# A nanobody interface on an SMI1/KNR4 family protein

The surface covered by this nanobody is largely helical, with loops and strands at its margins, and mixes nonpolar side chains with charged ones. It belongs to an SMI1/KNR4 family protein from Gammaproteobacteria.

Target sequence: MPELSPDALEFLRRRVAGMFPGRRIDGKLIAENIAFGAAVLGAGHVELVDRDGWWFVASDFNWLGASRAHESEVELFEAMLPFPEQSPTGHRPEIYVTAFAETAYLRIGEVVSWQQGDAADGDLPDRGAVPPWCTTVLAFRLS

Starting nanobody: DVQLQASGGGSVQAGGSLRLSCVASQNVYNFLKIGWYRQVPGSQRERVALIDLLGPSYAGSVEGRFTISRDNAKNSIYLQMNNLKPEDSAVYYCRAVSSRSYWGQGTQVTVSS

Computed backbone of the complex, before any changes:
Amino acid sequence: MPELSPDALEFLRRRVAGMFPGRRIDGKLIAENIAFGAAVLGAGHVELVDRDGWWFVASDFNWLGASRAHESEVELFEAMLPFPEQSPTGHRPEIYVTAFAETAYLRIGEVVSWQQGDAADGDLPDRGAVPPWCTTVLAFRLS
Amino acid sequence: DVQLQASGGGSVQAGGSLRLSCVASQNVYNFLKIGWYRQVPGSQRERVALIDLLGPSYAGSVEGRFTISRDNAKNSIYLQMNNLKPEDSAVYYCRAVSSRSYWGQGTQVTVSS
């Protein structure tokens, strides 16, 4: 099944050309867009952490389940979904993790709800990097 | 869903060339990223060359020697590998990413001194 339409992919190509001038992928910009989106969706506290080559966006609020634009958190990483809470023409930024990260995961509570690449065996890298009250953690690594 | 079939590996002397092919079960422009990784036994897979939303990019160790390309009519991507070195010896995998990550079966490249 096609997971993104050719039109959605062309839109994303044009968008990222503007986001990353000089064609340089910026993990901080990706993480900041996600953290801002979490705040728009109602997260009162969002931790943004850069540690050991990983970016973490974390909160005690599950912002990934906060919108009715999708049926599951996994869809945010699989499609270009609208983000009307932010702007009428906006889209959810989580797709850029799928597009650019080599390794990524979403932890909700004690469950890894989505991942790309190999998650670390044993302890996840967010342990010791984000506060323990952060029960929702999106982690990604560009390389 | 997505099936990827890699081929074109083999044995070659240092300084030689090989071309790898990967045939996808769908249009190769319909991915967020698509390209090549390689793996030496006991190591993690490493990125070699990818085409993502911003275009092609290469690992530093292969830049200038390897070229990735796409052929939409054949649903294929290619890796042209020139000036091969013994450290390029690995199993090469193609990968395509849309909602999920899809991997082809590997093709062995062996470069002799």

Every statement about binding here derives from a computed assessment of a modelled complex, so neither structures nor outcomes are measured. Residues are numbered sequentially along each chain, without an antibody numbering scheme.

In the starting model, binder Leu32 in CDR1 rests against target Leu4, Leu9, Ile95, Thr98 and Ala99. Binder Leu53 and Leu54 in CDR2 cover the region around target Val16 and Phe100, while binder Tyr37 and Arg95 engage target Glu102. Each mutant is compared with the parent sequence, meaning the best design at that point.

## Polar contacts across the binding loops

With D52N and R100S, binding to the target is predicted to be far worse. In the parent, binder Asp52 lies against target Phe100, whereas binder Arg100 has no stable partner. The mutant cannot be placed reliably on the target, so its contacts offer no explanation, and the starting sequence is kept.

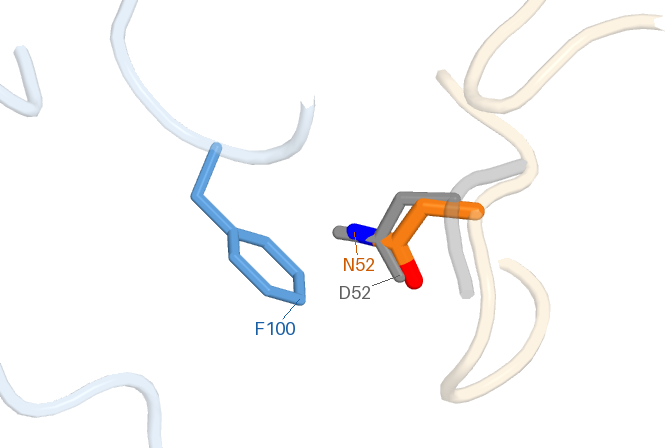
D52N is overlaid on the parent pose beside target Phe100, with the old side chain gray, the new one orange and the target blue. These views use one predicted model apiece and draw its polar contacts as dashes; the text follows the consensus of the predictions, so the two can differ.

The CDR3 substitutions S98R and S101D make for a better predicted binder. Binder Ser98 only grazes target Phe77 and Thr98, but the longer, positive arginine forms a salt bridge with target Glu3. Binder Asp101 meets target Gln116, where serine has no lasting contact. In CDR2, Asp52 gains a salt bridge to target Arg23, and Gly55 and Ser57 gain hydrogen bonds to it, although binder Lys33 loses its packing against target Ala99. The added polar contacts plausibly account for the gain, and both substitutions enter the parent sequence.

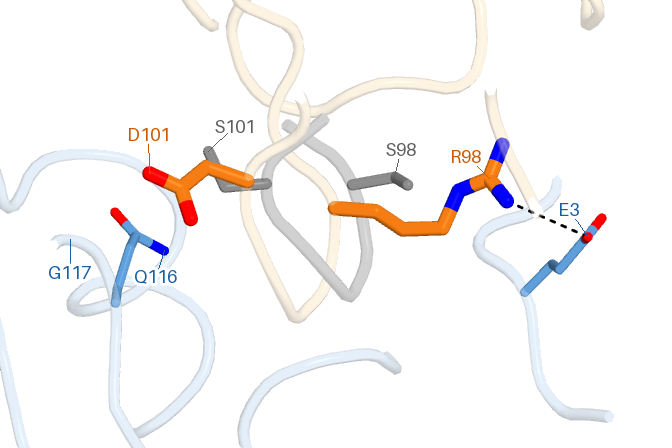
S98R and S101D are shown with target Glu3, Gln116 and Gly117.

Incorporating K33R and S99G is expected to boost affinity. Binder Lys33 hydrogen-bonds to the backbone of target Ala101. Arginine extends this bonding to the backbones of target Ala99 and Phe100, lies against both, and forms a salt bridge with target Glu102, as suits a charged group with several hydrogen-bond donors. Binder Gly99 keeps a backbone hydrogen bond to target Trp114 but gives up serine's side-chain bond to it and the contact with target Glu78. Arginine seems the likelier contributor, though it is not tested alone. Both substitutions are carried forward.

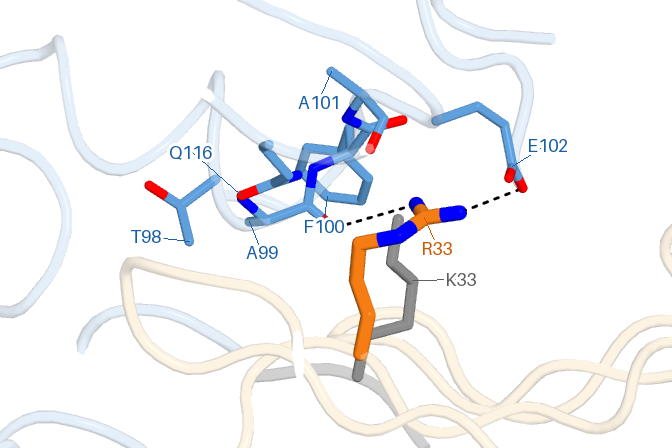
K33R is shown with target Ala99, Phe100, Ala101 and Glu102.

## CDR2 and the patch around target Val16

The combination of L53V and L54K is modelled as a strongly affinity-reducing change. Binder Leu53 normally touches target Arg13, Val16, Ala99 and Phe100, and binder Leu54 sits among target Val16, Phe20, Arg23, Ile25 and Phe100. No dependable complex emerges for the mutant, which is discarded. Valine probably reaches less of this surface, while lysine would bring a positive charge into a nonpolar patch beside an arginine.

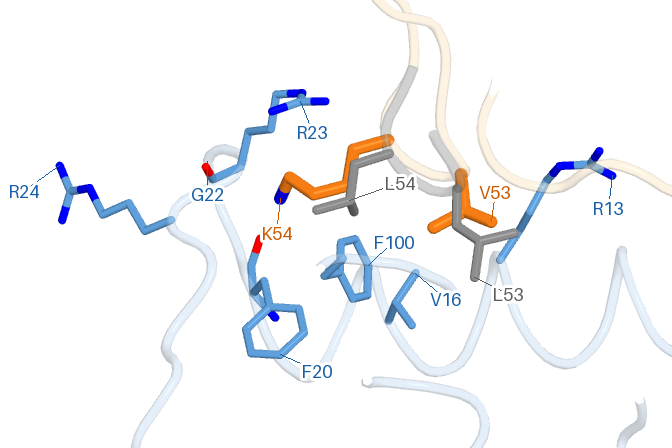
L53V and L54K are overlaid on the parent pose near target Arg13, Val16, Phe20, Arg23 and Phe100.

Under Y29F and L54D, predicted binding is far worse, and the parent stands. Binder Tyr29 lies against target Pro6 and Leu9, and phenylalanine preserves its ring. Aspartate at binder position 54 is the more drastic change, since burying a carboxylate is costly even with target Arg23 nearby. This remains an inference, because the mutant's placement is uncertain.

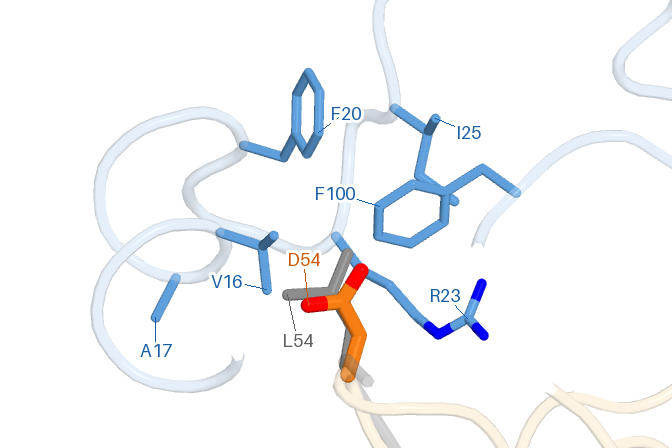
L54D is overlaid on the parent pose among target Val16, Phe20, Arg23, Ile25 and Phe100.

## The CDR3 and CDR1 contacts

Restoring two serines through G99S and D101S makes for a much worse predicted binder. Binder Ser99 regains contact with target Glu78, but binder Ser101 only brushes target Gln116 and Gly117, losing aspartate's packing on the former and hydrogen bond to the backbone of the latter. Binder Tyr29 also leaves target Leu9, and binder Arg33 loses its bond to the target Phe100 backbone. The damage may therefore spread beyond CDR3, and neither reversion is retained.

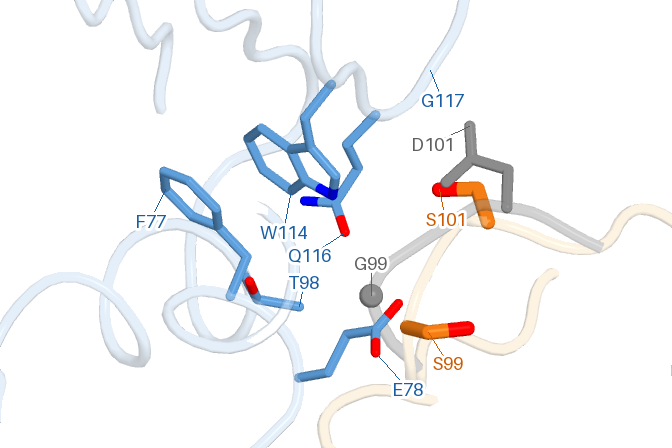
G99S and D101S are shown with target Glu78, Trp114, Gln116 and Gly117.

Introducing Y29T and R100K is expected to reduce affinity. Threonine at binder position 29 scarcely reaches target Leu9, whereas the tyrosine ring covers both it and target Pro6. Binder Arg100 has only glancing contact with target Val74 and Glu78, and lysine has none that persists. Loss of the ring is the more plausible cause, and the parent sequence is unchanged.

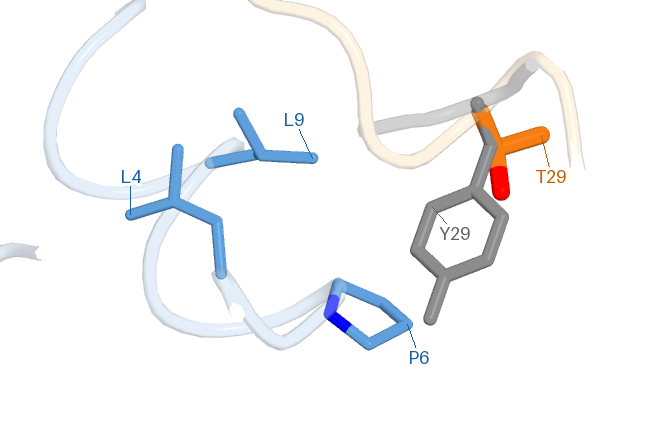
Y29T is shown with target Leu4, Pro6 and Leu9.

The L32M and G55S pair is computed to lower affinity sharply and is set aside. In the parent, binder Leu32 nestles against target Leu4, Ile95, Thr98 and Ala99, while binder Gly55 just grazes target Arg23. Flexible methionine may fit less well than branched leucine, or serine may restrict the CDR2 backbone. Without a well-defined mutant complex, these possibilities cannot be separated.

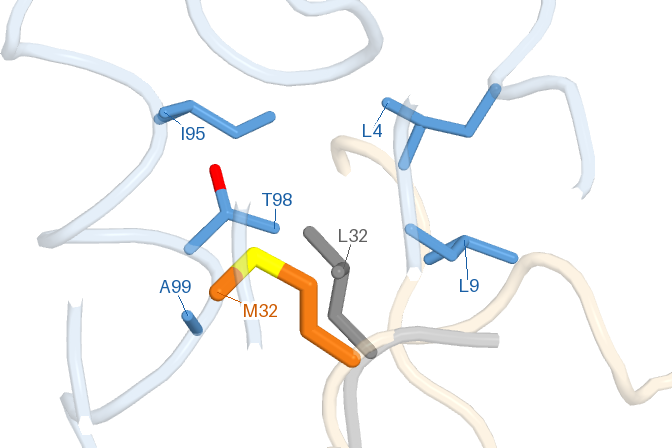
L32M is overlaid on the parent pose among target Leu4, Ile95, Thr98 and Ala99.

## The nonpolar contacts and their neighbours

With L54V and G99M, modelled binding is far worse, and the parent is kept. The mutant has no reliable bound orientation. Valine would shorten the side chain facing target Phe20 and Ile25, while methionine would add bulk where the binder backbone bonds to target Trp114. Either could disturb the fit.

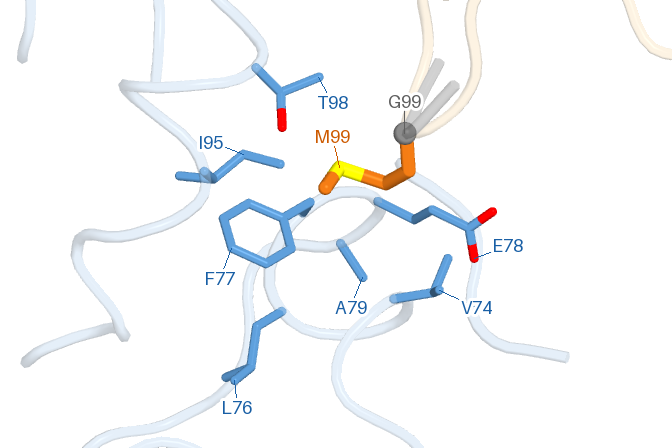
G99M is overlaid on the parent pose near target Val74, Phe77, Glu78 and Thr98.

Together, D52L and L54Q make for a much poorer predicted binder and are not adopted. Leucine cannot reproduce the salt bridge from binder Asp52 to target Arg23, and glutamine would put a polar amide against the patch around target Val16. Both losses are inferred from the parent, as the mutant does not dock convincingly.

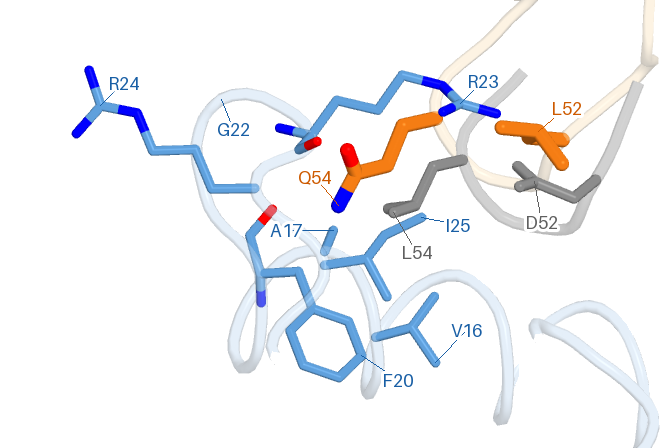
D52L and L54Q are overlaid on the parent pose near target Val16, Phe20, Arg23 and Ile25.

Incorporating D52I and L54W is predicted to reduce affinity greatly, so the parent remains. The bound geometry is again unresolved. Isoleucine removes the charge that pairs with target Arg23, and tryptophan may be too large for the space that binder Leu54 occupies.

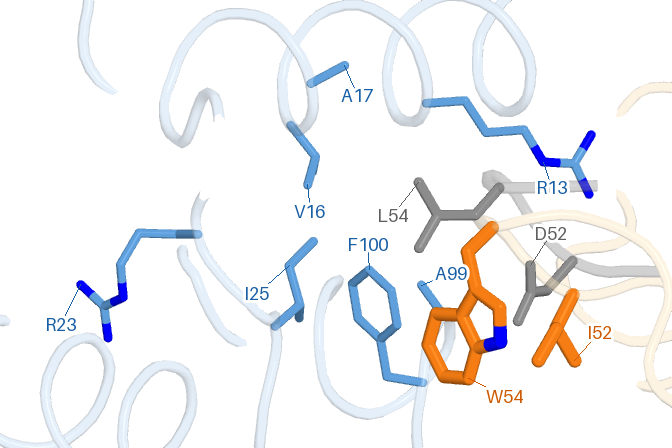
D52I and L54W are shown with target Val16, Arg23, Ile25 and Phe100.

The L32Q and S57A mutant carries a large predicted loss of affinity and is dropped. Binder Ser57 makes only marginal contact with target Arg23 in the parent, so suspicion falls on the polar glutamine, which would face target Leu4 and Ile95. No trustworthy model of the complex is available to confirm this.

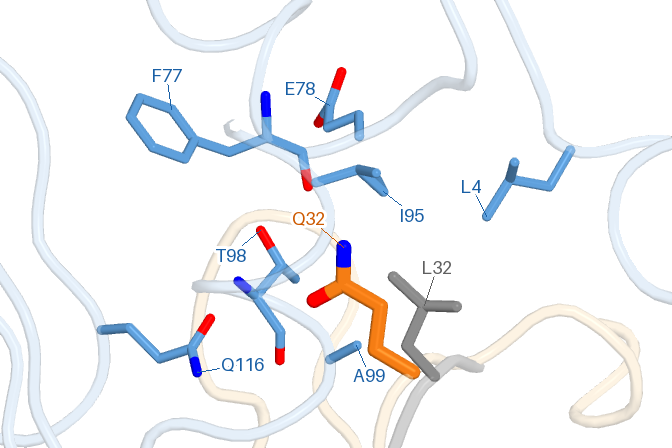
L32Q is overlaid on the parent pose near target Leu4, Ile95, Thr98 and Ala99.

Under L53I and V97I, binding is computed to be far worse. Binder Ile53 keeps target Val16 and Phe100, adds target Leu12 and forms a backbone hydrogen bond to target Arg13, but no longer packs against that arginine or target Ala99. Neighbouring binder Leu54 loses target Phe20. Binder Ile97 touches target Gln116 just as valine does, and new contacts from binder Arg98 to target Met1, Pro2 and Glu78 do not compensate. Branching closer to the backbone may shift how CDR2 sits. Neither substitution is kept.

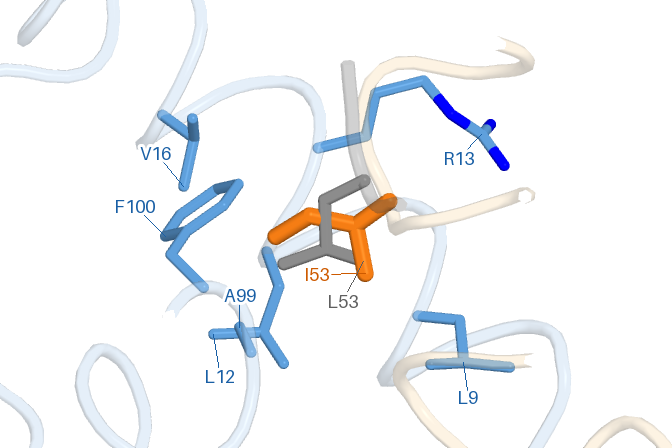
L53I is shown with target Leu12, Arg13, Val16, Ala99 and Phe100.

## CDR2 and the contacts with target Glu102

The substitutions L50N and R95N make for a far weaker predicted binder, leaving the parent in place. Binder Leu50 has no consistent target contact, but binder Arg95 forms both a salt bridge with target Glu102 and a hydrogen bond to its backbone. Short, neutral asparagine cannot supply that charge pair, a likely liability, although the mutant's position on the target is undetermined.

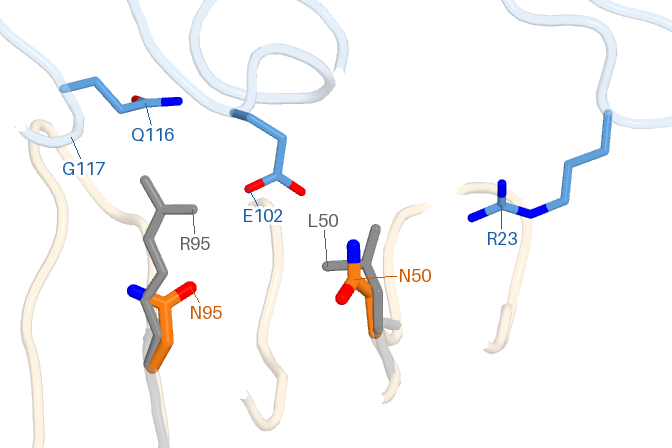
L50N and R95N are overlaid on the parent pose near target Arg23, Glu102 and Gln116.

Introducing L54I and R95K is expected to reduce affinity severely, and neither is retained. The pair preserves nonpolar character and positive charge, yet yields no credible bound arrangement. Leucine's shape against target Val16 and Phe20, arginine's hydrogen-bonding geometry at target Glu102, or both may matter more than chemical class.

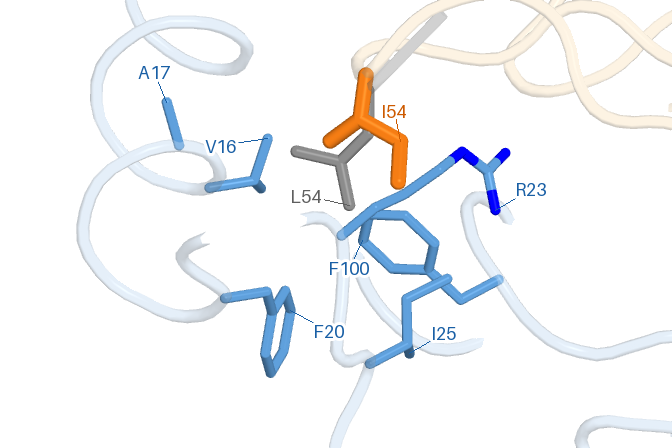
L54I is overlaid on the parent pose among target Val16, Phe20, Ile25 and Phe100.

## The interface as a whole

The best design combines K33R, S98R, S99G and S101D. It is predicted to bind far better than the starting nanobody, and its interface is modelled with confidence.

Final nanobody: DVQLQASGGGSVQAGGSLRLSCVASQNVYNFLRIGWYRQVPGSQRERVALIDLLGPSYAGSVEGRFTISRDNAKNSIYLQMNNLKPEDSAVYYCRAVRGRDYWGQGTQVTVSS

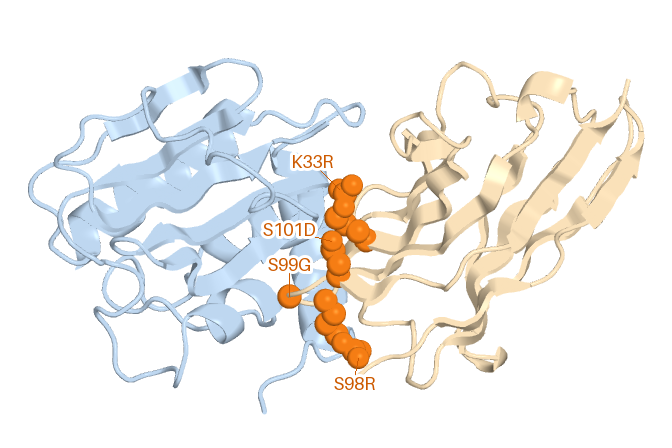
The final complex is shown with the target pale blue, the binder pale orange and the side chains that differ from the start as orange spheres.

The predictions favor leucine at binder positions 32, 53 and 54, covering the nonpolar surface that includes target Leu4, Ile95, Val16 and Phe100, with binder Tyr29 over target Pro6 and Leu9. Around these they favor complementary polar groups: binder Arg33, Arg47, Arg95 and Tyr37 at target Glu102, and binder Asp52 at target Arg23. In CDR3, the preferred combination places Gly99 against target Trp114 and Asp101 against target Gln116 and Gly117. Binder Arg98 has a less certain role, since its salt bridge to target Glu3 is absent from the final model.

Because every mutant carries two substitutions, these individual preferences are inferences. Taken together, the predictions argue against adding polarity at the leucine sites, reshaping those side chains even conservatively, shrinking binder Tyr29, or removing the charges that face target Arg23 and Glu102.